The target is the sensor of an ECF-type sigma factor from unclassified Flavobacteriaceae, possibly a single domain of that protein.

Target sequence: MKTKTPYLLLLLAGVLISNTVWSQEEKSRFEELKAWKLSYIIENTEMNSKELEAYKCIFEDYENAYHNEIWTKVRQMRKALRKSMDTLDTASASAYISKLDAFEIKGLEMKHERNERLLKKISPKKVLNILYQEKRFDQELLNRIKNKSKKRK

Starting minibinder sequence: MSAEDVQEVKDIAFMVLSNGGSLDDLVSAINELIADVAKEPHPEAAIRGLRQVIKEVEDPKNL

Folding the sequences together gives this model.
């Protein structure tokens, strides 16, 4: 029971006050990631204006849906697991595994449906390049971390 | 490594997680960075900051 968490409310209020100009809850790290990823894909693929409008819409729909329906739910489930790991019985462990598996399957289905939407608006060769650039973006994030202490020579 | 650099690593780390990236790959990448930072003349504050980033990305409340 969490009825005695006034410090959490004060922390949230402090964050809201300090970031009210930007609507900070709506301008989360997730929104920054989406903007960076979209920019990276656009800069590294060739799309005409009609294709670009379609891509932006499909991109926004998919990234939001994946974040809300997969990422946040898996995060909450993993949070619950870490709290209960030492006392977890076999049935509960099996249920967690099954739920995690179900989220992976749903994520793949969502990606498949996203790709089908892309193929309705953008040629398969261009869609293939988009998928390639999305993979490169994921690696770019990790490489930027690894190389943070190194200066370009 | 500056405190500003540590903040950027933190920002990118949460972006990786928001993108559905692997926690193990992320922690591995940060640990590689720590190994490189350890070679700097005054690495202690940066290493503390980077280890704190690892703690935060592994904390269930933030994942």
């Amino acid at each position: 029971m969490k009825t005695k968490t006034p410090y959490l409310l004060l922390l949230l209020a402090g964050v809201l006050i300090s970031n009210t100009v930007w609507s900070q809850e709506e301008k989360s790290r997730f929104e920054e990631l989406k903007a960076w990823k979209l920019s990276y894909i656009i800069e590294n693929t060739e799309m005409n204006s009609k294709e670009l409008e379609a891509y932006k819409c499909i991109f926004e729909d998919y990234e939001n849906a994946y974040h809300n329906e997969i990422w946040t739910k898996v995060r909450q489930m993993r949070k619950a697991l870490r709290k209960s790991m030492d006392t977890l019985d076999t049935a509960s462990a099996s249920a967690y595994i099954s739920k995690l598996d179900a989220f992976e399957i749903k994520g793949l289905e969502m990606k498949h449906e996203r790709n089908e939407r892309l193929l309705k608006k953008i040629s398969p060769k261009k869609v293939l390049n988009i998928l390639y650039q999305e993979k490169r973006f994921d690696q770019e994030l990790l490489n930027r971390i690894k190389n943070k202490s190194k200066k370009r020579k | 490594m500056s405190a500003e650099d540590v903040q950027e690593v933190k920002d990118i780390a949460f972006m990786v997680l928001s993108n559905g990236g692997s926690l193990d790959d992320l922690v591995s990448a940060i640990n590689e960075l720590i190994a490189d930072v350890a070679k700097e003349p005054h690495p202690e504050a940066a290493i503390r900051g980077l280890r704190q980033v690892i703690k935060e990305v592994e904390d269930p409340k933030n994942l």

All structures and binding outcomes described here are computed predictions, not laboratory measurements.

The first round puts glutamate in place of Val9, in the binder's first helix, and is predicted to be neutral. Valine packs against the target's Ile145 and Lys148, while glutamate keeps only the lysine. Other contacts rearrange, with the binder's Asn19 and Asp25 gaining packing and its Asp36 losing a salt bridge to the target's Lys150. Gains and losses may cancel, and the starting sequence remains the working design.

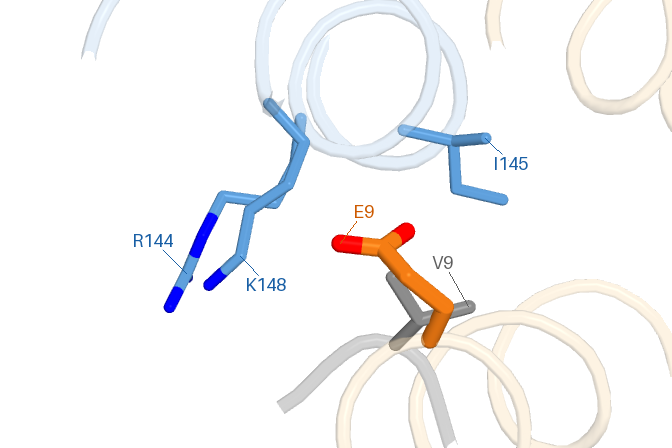
Glutamate in place of Val9, with the old side chain in gray, the new one in orange and the target's Arg144, Ile145 and Lys148 in blue. Dashes in these pictures mark polar contacts in a single prediction; a bond that most other predictions lack is treated as absent in the text.

With isoleucine in place of Phe14, on the same helix, computed binding is essentially unchanged. Phenylalanine only grazes the target's Arg29, whereas isoleucine rests against its Trp71 in a shifted pose. The Asp36 salt bridge is again lost, and the substitution is not kept.

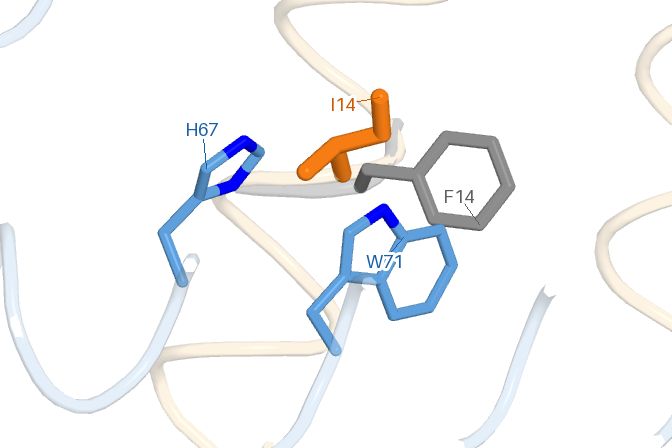
Isoleucine in place of Phe14 near the target's His67 and Trp71, with the old binder laid onto the new pose.

Next comes tyrosine in place of Val16, also in the first helix, and predicted affinity increases greatly. Valine touches the target's Leu141 and Leu142. Tyrosine keeps both and extends to Asp138, while the binder's Ile12 gains contact with the target's Trp36. A broad ring with a polar tip plausibly suits a surface where leucines border a carboxylate. Tyr16 enters the working design.

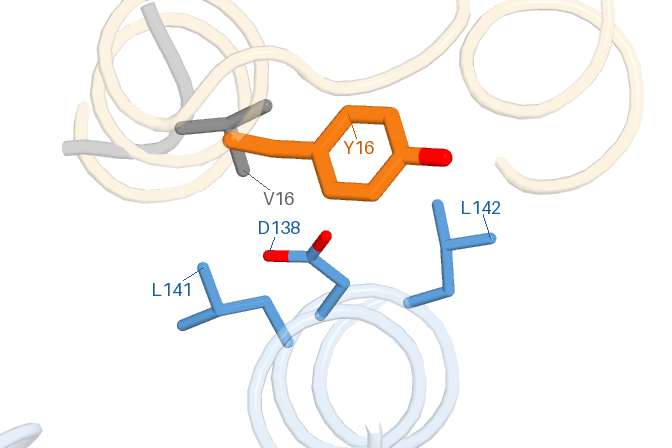
Tyrosine in place of Val16, with the target's Asp138, Leu141 and Leu142.

Leucine in place of Ile12, a helical turn away, ranks lower. Isoleucine packs against the target's Trp36, Leu141, Arg144 and Ile145. Leucine misses Leu141, and the binder's Met15 loses contact with the target's Arg29. The two isomers are similarly hydrophobic, so their branching probably matters in this arrangement. Ile12 stays.

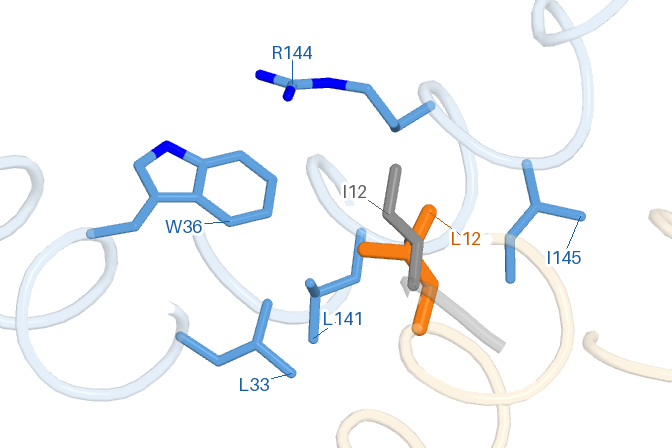
Leucine in place of Ile12, with the target's Leu33, Trp36, Leu141, Arg144 and Ile145.

In the third helix, arginine in place of Lys61 is computed to be unfavorable. Lysine lies just within reach of the target's Lys79 and Arg82, and arginine brushes only Lys79. The charge is unchanged, and such faint contacts do not explain the result. Lysine is retained.

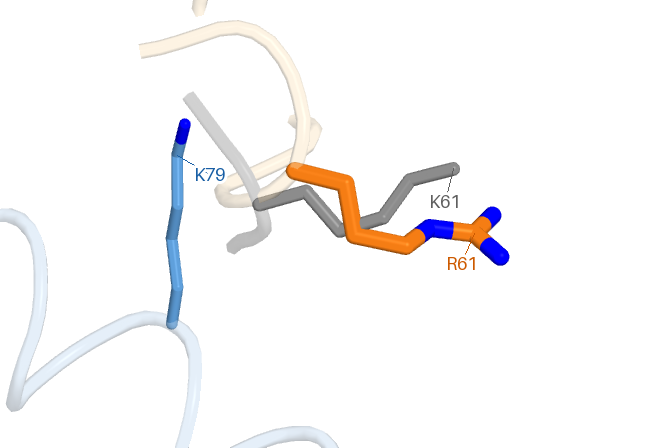
Arginine in place of Lys61, with the target's Lys79.

When isoleucine stands in place of Tyr16, computed binding goes down sharply. It still meets the target's Leu141 and Leu142 but no longer reaches Asp138, and the binder's Met15 parts from the target's Arg29. Isoleucine resembles the original valine, suggesting that a compact hydrophobic group covers too little of this patch. The working design keeps tyrosine.

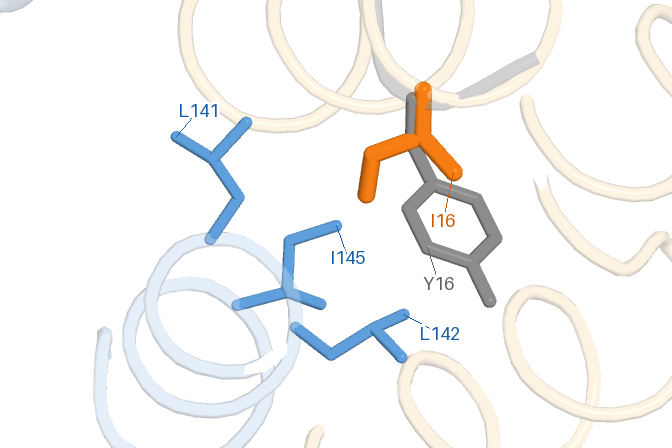
Isoleucine in place of Tyr16, with the target's Leu141, Leu142 and Ile145 and the old binder laid onto the new pose.

Glutamine in place of Glu40, in the loop after the second helix, is predicted to be neutral. Either residue makes only glancing contact with the target's Ser149, so the charge seems to matter little at this edge. The substitution is set aside.

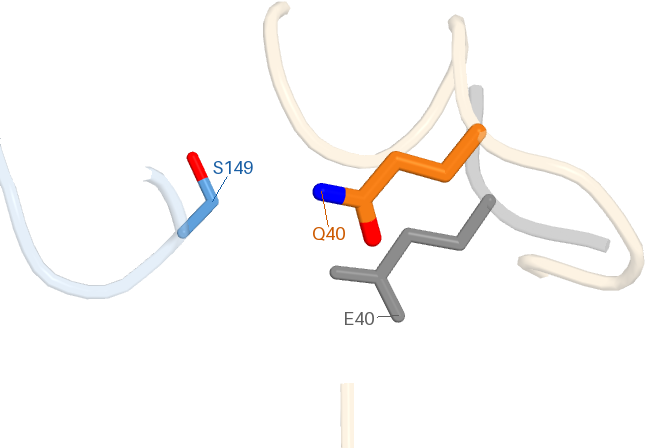
Glutamine in place of Glu40, with the target's Ser149.

The next round puts tryptophan in place of Asp5, early in the first helix, and predicted affinity decreases. Aspartate forms a salt bridge with the target's Lys148. Tryptophan packs against Lys148 and Arg152 but cannot pair with their charges. Elsewhere, the binder's Leu26 and Glu40 gain contacts, while its Ile12 leaves the target's Trp36. The additions apparently fail to repay the losses, and Asp5 stays.

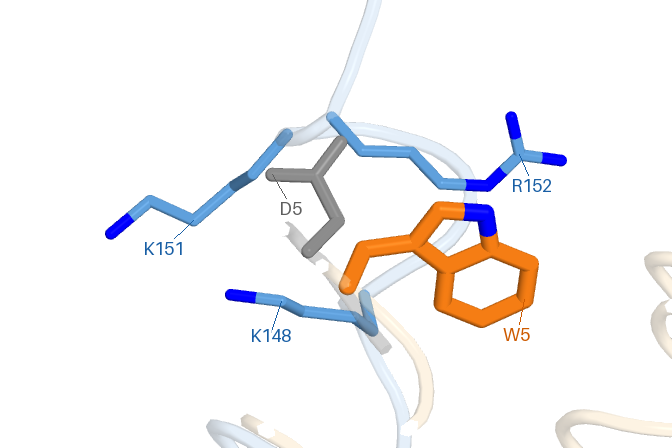
Tryptophan in place of Asp5, with the target's Lys148, Lys151 and Arg152.

At the binder's C-terminus, phenylalanine in place of Leu63 ranks about level with the working design. Leucine skims the target's Trp71, Arg75 and Arg78, and phenylalanine skims just the arginines. The binder's Lys61 also approaches the like-charged Arg82 of the target. The ring finds no firm packing and is not adopted.

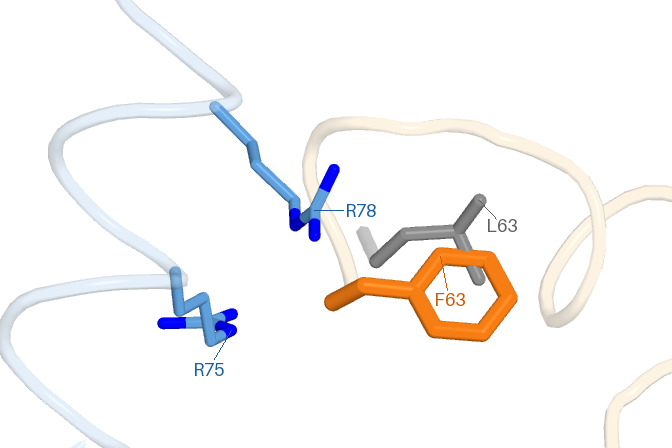
Phenylalanine in place of Leu63, with the target's Arg75 and Arg78.

Phenylalanine in place of Leu17, in the first helix, is predicted to be deleterious. Leucine hardly meets the target's Trp71, whereas the ring packs against both Trp71 and Arg78. The pose shifts, bringing the binder's Phe14 onto Trp71 and giving its Lys55 a backbone hydrogen bond with the target's Arg82. Meanwhile Ile12 loses the target's Trp36, and Phe14 and Met15 lose its Arg29. The repositioning may cost more than the ring provides, and Leu17 remains.

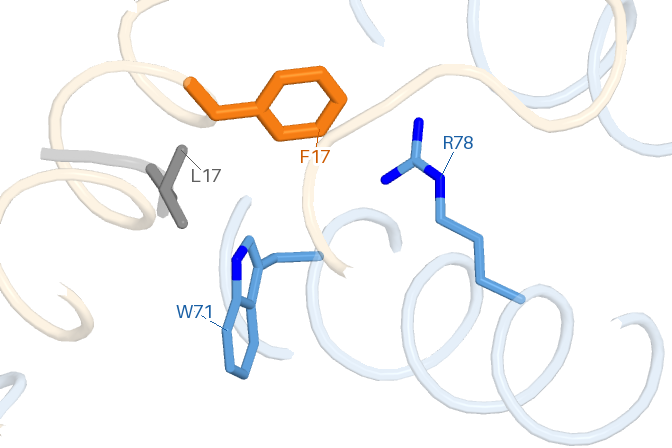
Phenylalanine in place of Leu17, with the target's Trp71 and Arg78.

With phenylalanine in place of Ile30, in the second helix, the design ranks lower. A marginal contact with the target's Ile145 becomes full packing, which does not account for the decline. The larger ring might crowd the binder's own helices. Isoleucine is kept.

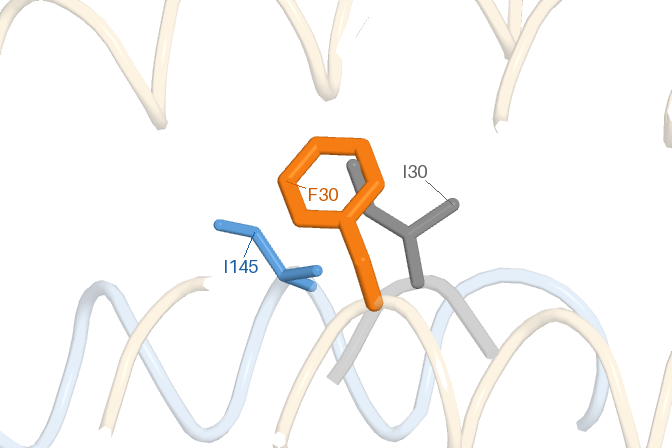
Phenylalanine in place of Ile30, with the target's Ile145.

Phenylalanine in place of Pro60, in the third helix, is computed to be favorable. Proline only brushes the target's Arg78, Lys79 and Arg82. Phenylalanine packs against Trp71, Arg75 and Arg78, with a backbone hydrogen bond to Arg78. Aromatic rings generally sit well against tryptophan and the flat, charged ends of arginines, which may explain the gain.

The binder's Phe14 also settles against the target's Trp71 and Arg75, and Met15 reaches its Leu141. The contacts with the target's Trp36 and Arg29 that disappeared with Phe17 disappear here too, so losing them need not be harmful. Phe60 joins Tyr16 in the working design.

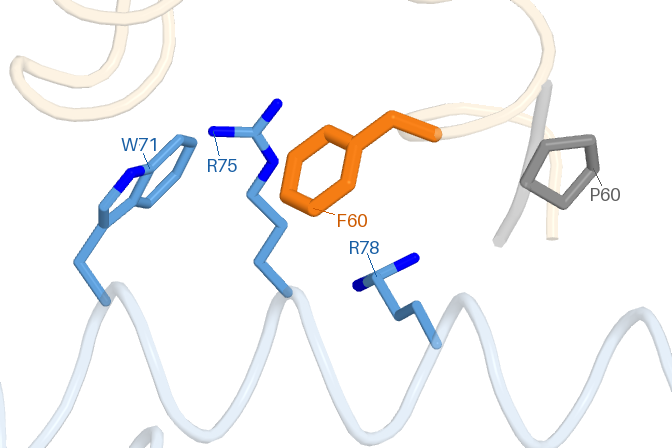
Phenylalanine in place of Pro60, with the target's Trp71, Arg75 and Arg78 and the old binder laid onto the new pose.

Leucine in place of Ile12 is tried on this new background, and computed binding holds roughly steady. Leucine again gives up the target's Leu141 while keeping Arg144 and Ile145. The binder's Asp59 loses a salt bridge to the target's Arg82, and Leu63 loses contact with its Arg78. Met15's new contact with Leu141 may cushion the change. The same substitution can evidently fare differently as its surroundings change. Ile12 stays.

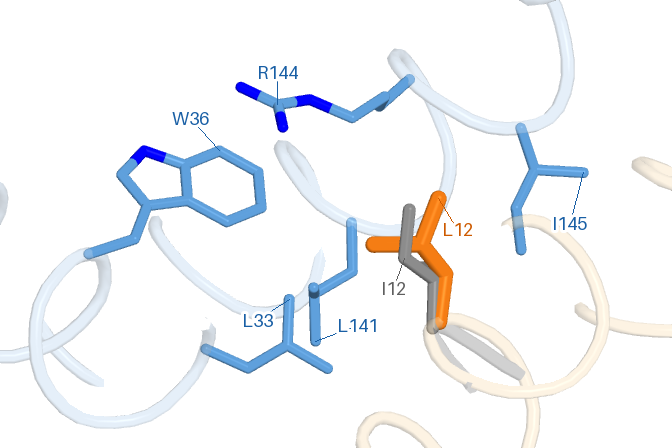
Leucine in place of Ile12 in the Phe60 design, with the target's Leu33, Trp36, Leu141, Arg144 and Ile145.

Phenylalanine in place of Met15, in the first helix, is predicted to be beneficial. Methionine packs against the target's Leu33, Lys37, Phe137 and Leu141. Phenylalanine exchanges Phe137 for Phe30 and keeps the rest, while the binder's Ala29 gains contact with the target's Leu142. A rigid ring probably fills this largely hydrophobic recess better than a flexible chain. Phe15 is carried forward.

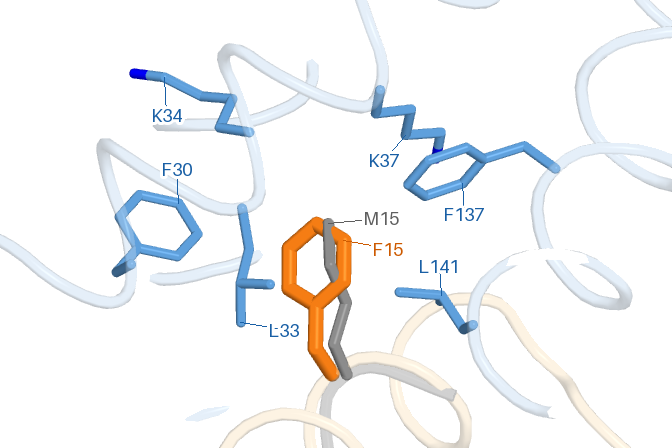
Phenylalanine in place of Met15, with the target's Phe30, Leu33, Lys34, Lys37, Phe137 and Leu141.

Tyrosine in place of Glu8, earlier in that helix, leaves predicted affinity about the same. Glutamate forms salt bridges with the target's Arg144 and Lys148. Tyrosine packs against both and against Arg29, and hydrogen-bonds to Arg144, while the binder's Ile12 picks up the target's Leu33. These interactions appear to be a fair exchange for the charge pairs, and the working design retains Glu8.

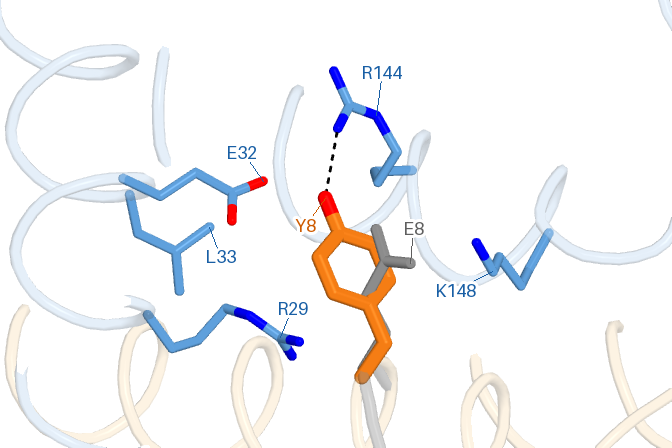
Tyrosine in place of Glu8, with the target's Arg29, Glu32, Leu33, Arg144 and Lys148.

With lysine in place of Tyr16, computed binding goes down. Lysine packs against the target's Leu141 and Leu142 but does not engage Asp138, despite their opposite charges. The binder's Asn19 also loses its hydrogen bond to that aspartate. Of the residues tried at position 16, only tyrosine spans both leucines and Asp138, a likely reason for its advantage. It is retained.

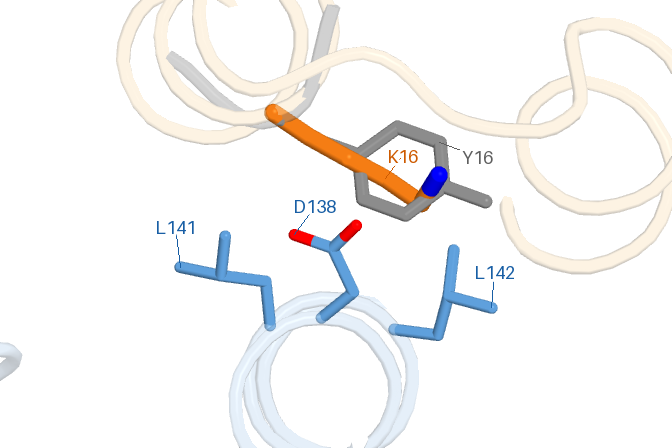
Lysine in place of Tyr16, with the target's Asp138, Leu141 and Leu142.

In the second helix, tyrosine in place of Ala29 is predicted to be neutral. It preserves alanine's packing against the target's Leu142 and Lys146 and adds a hydrogen bond to Gln139. An exposed hydrogen bond competes with water, which may be why it adds little. Alanine stays.

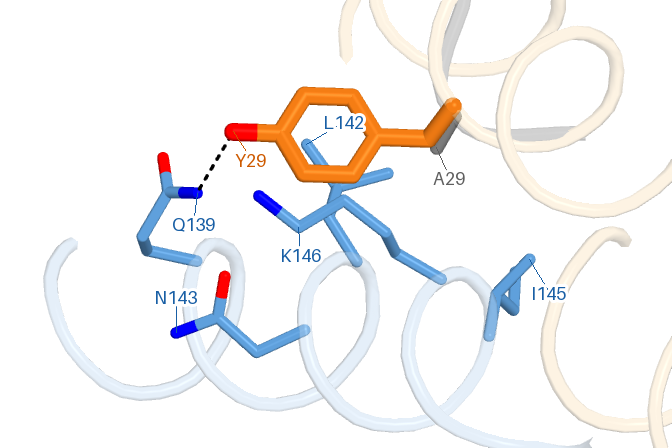
Tyrosine in place of Ala29, with the target's Gln139, Leu142, Asn143, Ile145 and Lys146.

Proline in place of Ser18, late in the first helix, ranks lower. Serine touches the target's Trp71, and proline adds Tyr66, but the binder's neighboring Asn19 loses its hydrogen bond to the target's Asp138. Proline lacks a backbone amide hydrogen and may distort the helix enough to displace Asn19. Ser18 is kept.

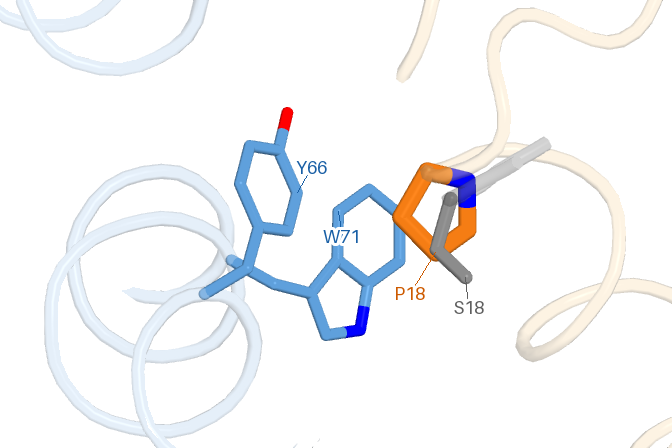
Proline in place of Ser18, with the target's Tyr66 and Trp71.

The best design overall carries Phe15, Tyr16 and Phe60. It ranks far higher than the starting binder, and its interface is predicted with confidence.

Final sequence: MSAEDVQEVKDIAFFYLSNGGSLDDLVSAINELIADVAKEPHPEAAIRGLRQVIKEVEDFKNL

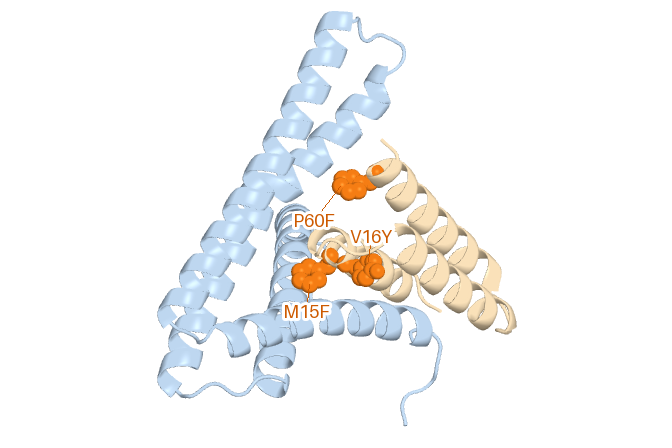
The final complex, with the target in pale blue, the binder in pale orange and the side chains that differ from the start as orange spheres.

The predictions favor aromatic side chains at three binder positions. Tyrosine at 16, the largest computed gain, spans the target's Asp138, Leu141 and Leu142. Phenylalanine at 15 sits among the target's Phe30, Leu33, Lys37 and Leu141. Phenylalanine at 60 lies against its Trp71, Val74, Arg75 and Arg78, with the binder's Phe14 sharing that surface.

Around these anchors, the modelled interface uses the binder's hydrophobic Val9, Ile12 and Leu33 to cover the target's Ile145, and the polar Asn19 to hydrogen-bond with its Lys37 and Asp138. Acidic binder residues meet the target's basic rim: Asp5 pairs with Lys148, Glu8 with Arg144 and Lys148, Asp11 with Arg29, and Asp59 with Arg82. Of these, position 8 also tolerates tyrosine.

The predictions disfavor valine, isoleucine or lysine at binder position 16, tryptophan at 5, phenylalanine at 17 or 30, proline at 18 and arginine at 61. Leucine at 12 is at best neutral. Aromatic bulk brings no computed gain at 8, 29 or 63, so rings appear most useful where they fit the target's hydrophobic patches while leaving the first helix well seated.